# Minibinder design against RsfS

The target is the bacterial ribosomal silencing factor RsfS.

Target sequence: MMQAQALLDLVKGTLLDSKGRDVHVLDVQKLTDITDFMVIVSGTSNVHIRSMTEKLVEAMHKQNLRPMGVEGTDPGDWVLIDCGDVVVHLMRPQTRDFYSLEKLWYSGKASDVLNV

Starting binder: EEEEEVEEAREKMREIILSLTKYRRRRRASDDDDDDDDEYDYLVREAKNFEESLESRGGLAALPLFLFRHAIRKLLRR

Backbone model:
């Protein structure tokens, strides 16, 4: 089994190599049992988001890993990839701004925001 | 107004996630395996009620269903 930090590094590297924008990592280990890290990245189009999704799945397969789930590839403006210890959200910028998913893990006060 | 609906939905989702996480961690910390726990049943019902509210809004969804369903699947006993 790949350790959570190594998986996170694989995910970050793959997203950057695929031209992902504004990659943001949230450590949610203390807050929830859903996953250890939540990674949010912007894509410039639905096609770009699907391409990043394919590249990440391919990178995991090369390590003999498979995602636990992939949601949202159609229409592709928000894709969720569950890699186990890392959950990845690939989003169009407008969608990302509208839902402000990072706020799920804080109370909405400015002092509760970590690395945004 | 749409932004306010998203904020309300996000806060409710967070509340449900944190409550389920807290429940799960208490169960692990106690070596008790008794499953007649009304608290678990209550939390599952709260999650289902919220999921139904997301489905019934029509038009513009305050949160995508797949987002909530994924979170709950990871937190339920299986």

All structures and binding outcomes here are computed predictions, and none has been measured in an experiment.

## The helix 1 and helix 3 faces

Step 1 applies I17V/R25N/F66Y to the starting binder, and predicted affinity decreases sharply. Originally, I17 rests against target I34 and W105, R25 forms a salt bridge with target D33 and hydrogen bonds to the nearby backbone, and F66 covers target E71, W78 and L80. The variant cannot be placed reliably, so there are no new contacts to show which swap matters.

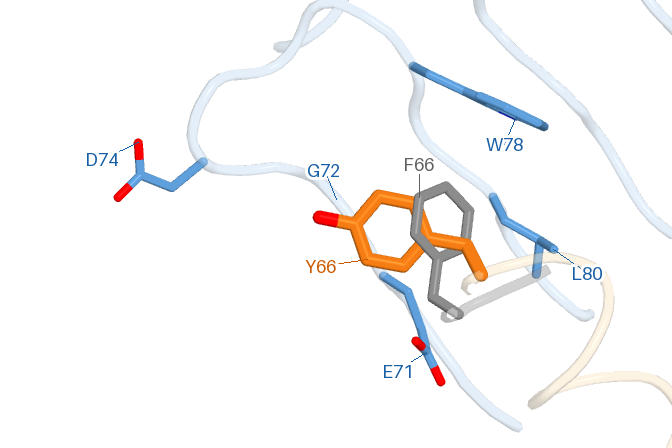
F66Y near target E71, W78 and L80, with the old side chain gray, the new one orange and target residues blue. Only one of the repeated predictions is pictured each time, with dashes for its possible hydrogen bonds; some don't hold up in repeat predictions, and the text doesn't count them.

Step 2, I17Y/T21R/A71W, ranks far lower than the start. Binder I17 and A71 both meet target I34, while T21 hydrogen bonds to target T32 and the D33 backbone. Larger side chains may crowd this target loop, but the model gives no dependable complex to confirm it.

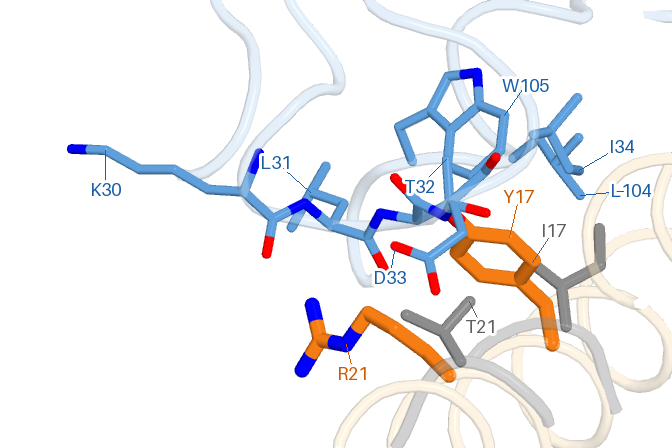
I17Y/T21R laid onto the earlier design's pose, near target T32, D33, I34 and W105.

In step 3, R10Y/F66M/L67V leaves predicted affinity about the same. Y10 keeps the arginine's hydrogen bond to the target Y99 backbone and removes a positive charge beside target K103. M66 reaches the same partners as F66, while the shorter V67 keeps target W78 but loses L101. The swaps may offset one another or each matter little, and none is kept.

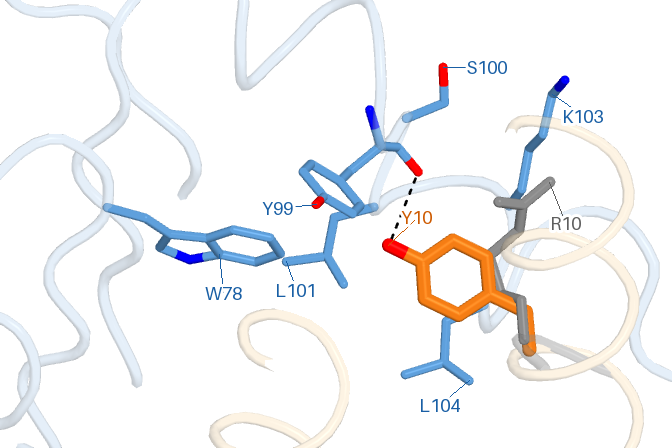
R10Y beside target Y99, L101, K103 and L104.

Step 4 tries V6A/A62L/H70F, which is much less likely to bind, by the model. F70 still lies against target L80, D82 and V87 and adds I34, but it cannot make the histidine's hydrogen bond to D82. A6 loses target Y99, and binder position 62 stays peripheral. Covering a carboxylate with a nonpolar ring is a plausible cost, though it is not tested separately.

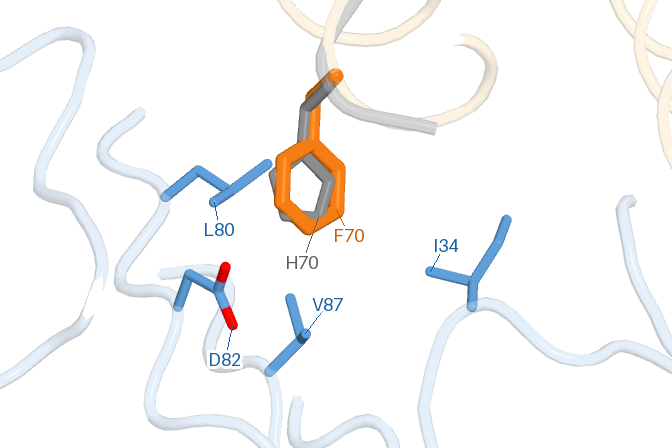
H70F among target I34, L80, D82 and V87.

Step 5 makes R10Y alone and ranks level with the start, which remains the best design so far. The tyrosine retains the hydrogen bond to the target Y99 backbone and lies along target Y99, K103 and L104. Relieving the like-charge pairing with K103 is apparently not enough by itself.

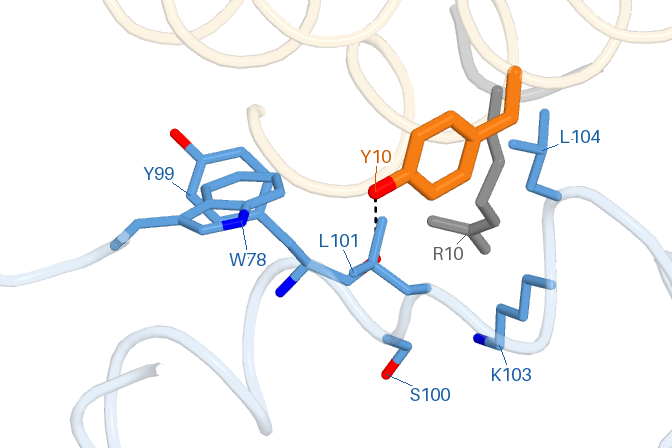
R10Y with target Y99, S100, K103 and L104.

With V6R/R25K/L60Y in step 6, predicted affinity decreases steeply. No trustworthy binding mode emerges, so any explanation rests on the old contacts. R6 puts a long, charged side chain where valine meets the rings of target F98 and Y99. K25 keeps its charge but may not reproduce arginine's hydrogen bonds to the target Q29, K30 and T32 backbone.

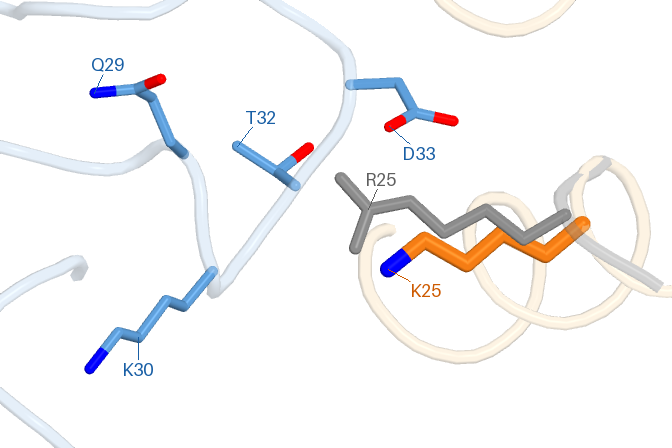
R25K beside target Q29, K30, T32 and D33.

Step 7 combines R10Y/L63P/F66M and ranks higher, becoming the best design so far. Where L63 only grazes target Y99, P63 sits against both W78 and Y99, while binder P64 and L67 give up W78. M66 keeps target E71 and W78, and Y10 lies as in step 5. Proline's ring suits aromatic faces, and the other two swaps have brought no gain in earlier steps, which points toward P63. It is never tested alone, however, so the gain belongs to the combination, and all three swaps carry forward.

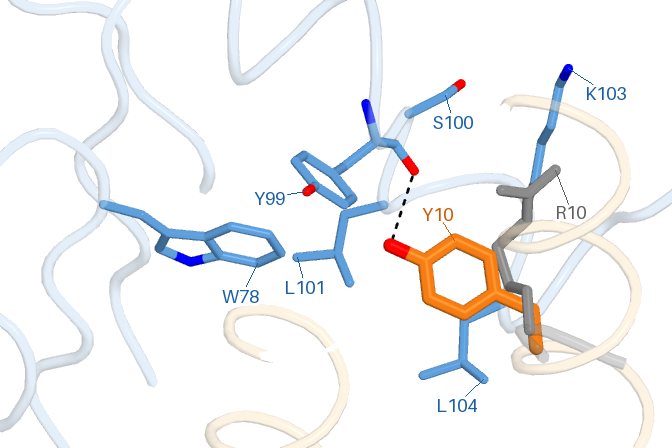
R10Y near target W78, Y99, K103 and L104.

## Around target Y99 and D33

Step 8 adds E3Y/Y10E/R24N, and the result is far less likely to bind, by the model. E10 keeps contact with target Y99 but loses the backbone hydrogen bond and its reach to K103 and L104. N24 drops the salt bridge to target D33. A new hydrogen bond from binder Y3 to target K103 evidently does not compensate.

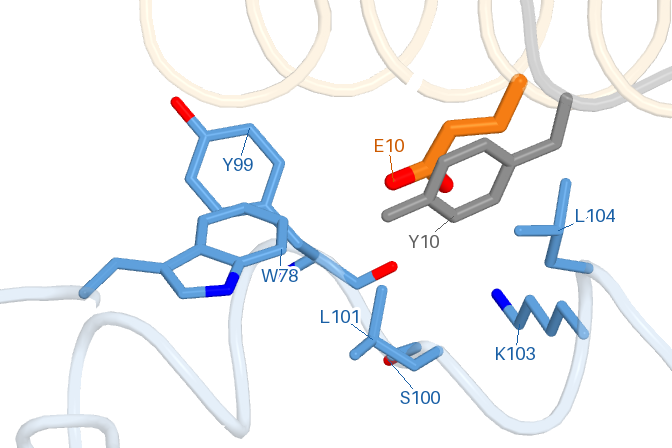
Y10E beside target Y99, K103 and L104.

Step 9, Y10I/T21S/L60N, also ranks far lower. I10 touches only target Y99 and has no hydroxyl to offer its backbone. S21 keeps the hydrogen bond to target T32 but loses the one to the D33 backbone, while N60 preserves the leucine's contacts. Binder M13 and I17 also lose hydrophobic partners, suggesting a looser fit along helix 1.

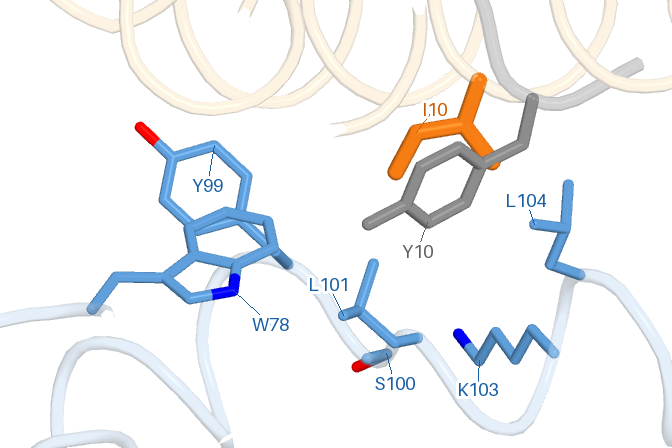
Y10I with target Y99, K103 and L104.

The single swap R24S in step 10 decreases predicted affinity. Serine is short and neutral, and the salt bridge to target D33 disappears. Binder R25 and R28 pair with the same aspartate in the starting design, yet R24 appears to make its own contribution.

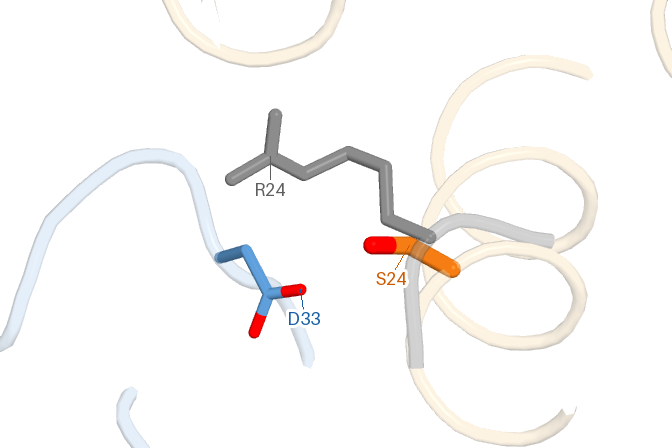
R24S opposite target D33.

## The hydrophobic surface at target W78, I34 and L104

Step 11 introduces P63Y/P64M/A71V and ranks lower. Each new side chain keeps its predecessor's partners, and Y63 adds a hydrogen bond to target D77, but binder H70 loses its hydrogen bond to target D82. That loss, or the removal of rigid prolines at the start of helix 3, could explain the decline.

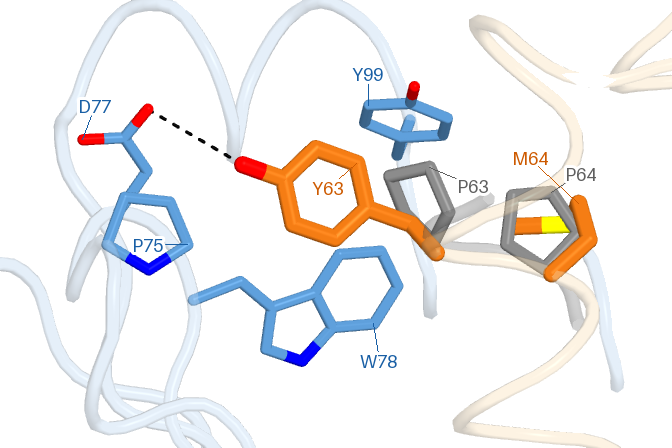
P63Y/P64M near target D77, W78 and Y99.

In step 12, A71W alone makes the design much less likely to bind, by the model. Alanine touches only target I34, whereas tryptophan also reaches M38, L101, L104 and W105. Meanwhile binder Y10 and R14 lose target K103, and binder M13 loses L104. The bulky ring seems to gain its contacts by displacing helix 1.

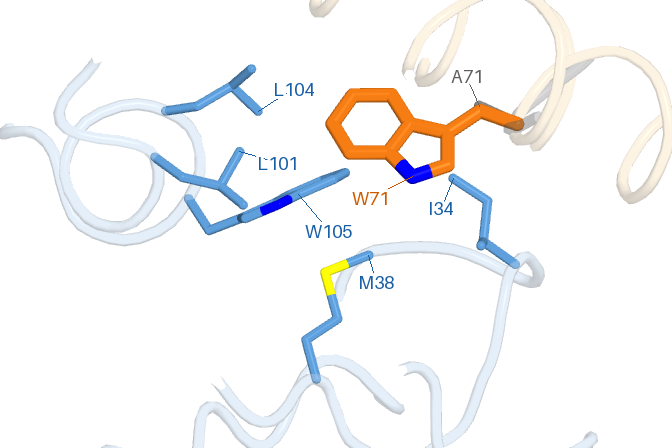
A71W among target I34, M38, L101, L104 and W105.

Step 13 isolates Y10I, and predicted affinity decreases sharply. Isoleucine still meets target Y99 and L104, but the Y99 backbone hydrogen bond goes, as do those from binder R14 to the target K103 and L104 backbone. Arginine and tyrosine rank alike here, so position 10 probably needs a long side chain that donates a hydrogen bond. Neither isoleucine nor glutamate supplies that.

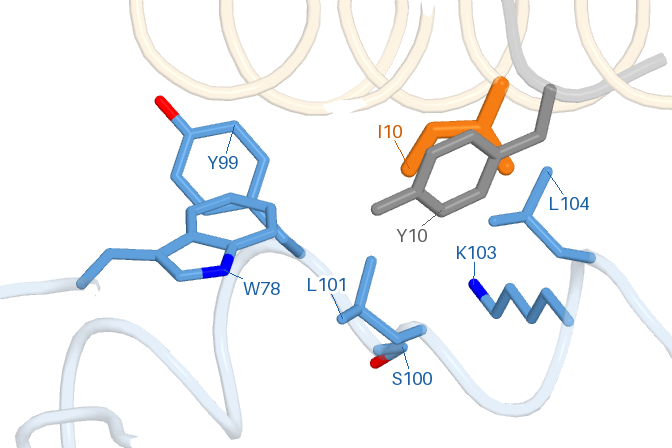
Y10I near target Y99, L101, K103 and L104.

A71P, in step 14, ranks far lower. The original alanine sits against target I34, but the model finds no reliable placement for the variant. Proline lacks a backbone NH and probably disrupts the middle of helix 3, a cost it would largely escape at position 63, near the start of that helix.

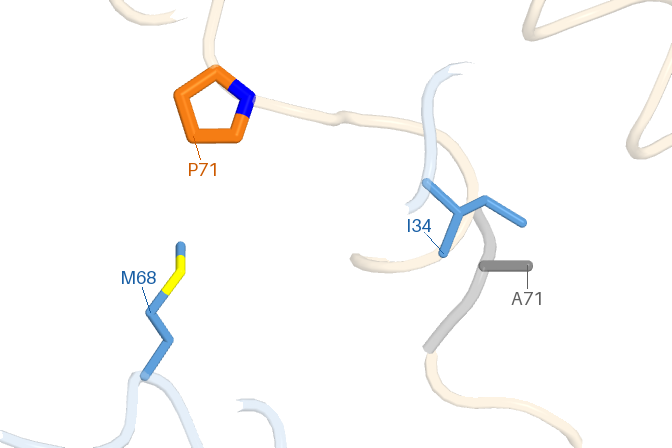
A71P laid onto the earlier design's pose, with target I34 and M68.

## The acidic patches and the binder's N-terminus

Step 15 makes L18F/R25Y/H70K, with a large decrease in predicted affinity. L18 is only marginally in contact with target L31, but R25 pairs with target D33 and H70 hydrogen bonds to target D82. The new complex is too uncertain to read. Tyrosine cannot form the salt bridge, and lysine may fit less well than histidine's flat ring against target L80 and V87.

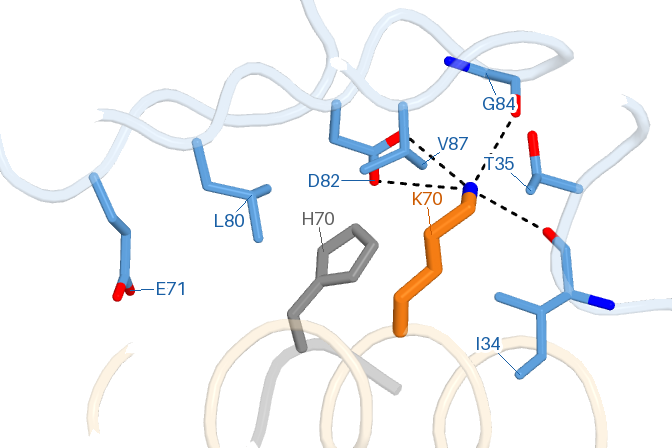
H70K near target I34, L80, D82 and V87.

Step 16 swaps the first residue, E1S, and predicted affinity increases. Neither glutamate nor serine holds a lasting contact with the target, so the contacts do not explain the gain. S1 carries forward in the best design so far.

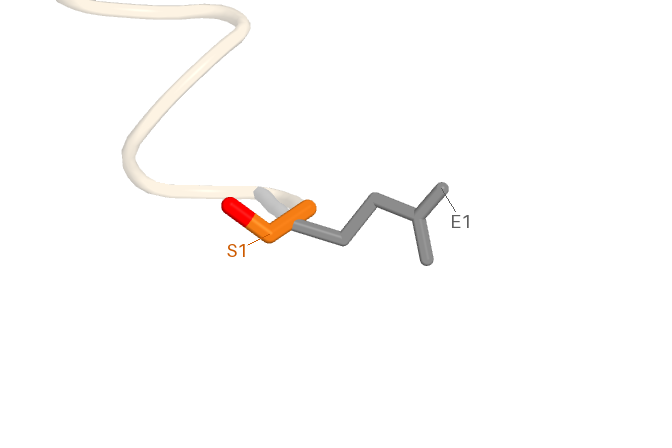
E1S, with no target residue close enough to be drawn.

In step 17, R24N/K74R/L75V is less likely to bind, by the model. R74 keeps the salt bridge to target D82 and adds hydrogen bonds to the target I34 and G84 backbone. However, N24 loses its salt bridge to target D33, and V75 retains I34 but no longer reaches D33. A weaker hold on D33 would agree with step 10.

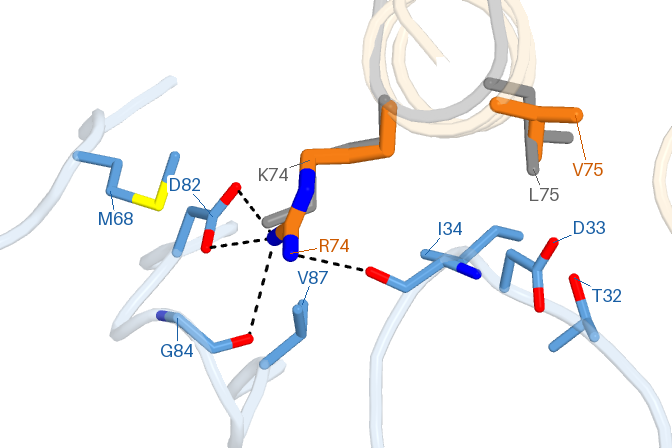
K74R/L75V beside target D33, I34, D82 and G84.

Step 18, E2M, ranks lower. E2 leans on target F98, while methionine only brushes it despite being more hydrophobic. Binder M66 gains target L80, apparently without making up the difference. Losing a negative charge that suits the start of a helix may also contribute.

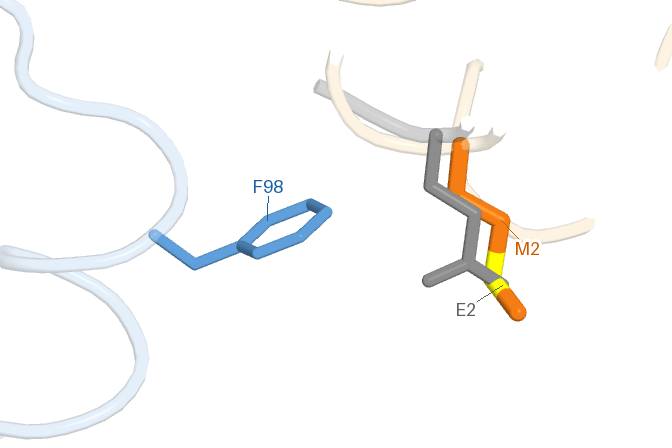
E2M beside target F98.

## What RsfS wants from a binder

The best design overall comes from step 16. It carries E1S/R10Y/L63P/F66M, ranks far higher than the start and has a confidently predicted interface.

Final binder: SEEEEVEEAYEKMREIILSLTKYRRRRRASDDDDDDDDEYDYLVREAKNFEESLESRGGLAAPPLMLFRHAIRKLLRR

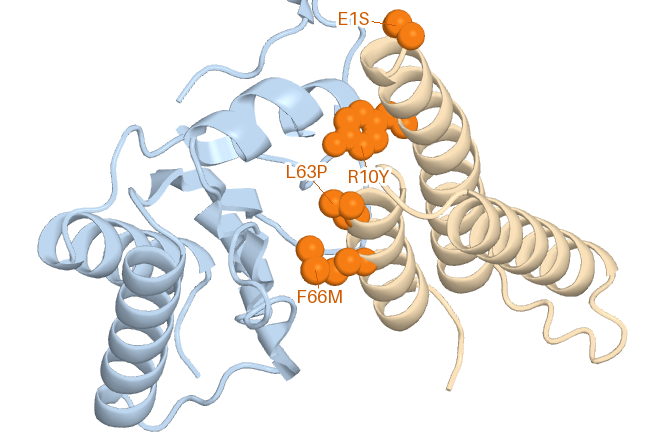
The whole final complex, with the target pale blue, the binder pale orange and side chains that differ from the start as orange spheres.

The predictions favor a hydrophobic center flanked by polar anchors. In the center, binder V6, M13, I17, L67 and A71 cover target F98, Y99, L101, L104, W105 and I34. P63 sits against target W78 and Y99 and is favored in combination with Y10 and M66. Position 10 does best with a long hydrogen bond donor, tyrosine or arginine, that reaches the target Y99 backbone.

At target D33, the favored design keeps arginines at binder positions 24, 25 and 28, with T21 bonding to the same loop, although only R24 is tested alone. At target D82, it keeps a hydrogen bond from H70 and a salt bridge from K74, both changed only alongside other swaps.

The predictions disfavor tryptophan or proline in place of the small A71, isoleucine at 10, a short neutral residue at 24 and methionine at 2. Added contacts do not appear to raise predicted affinity when they come at the expense of the existing hydrogen bonds and salt bridges.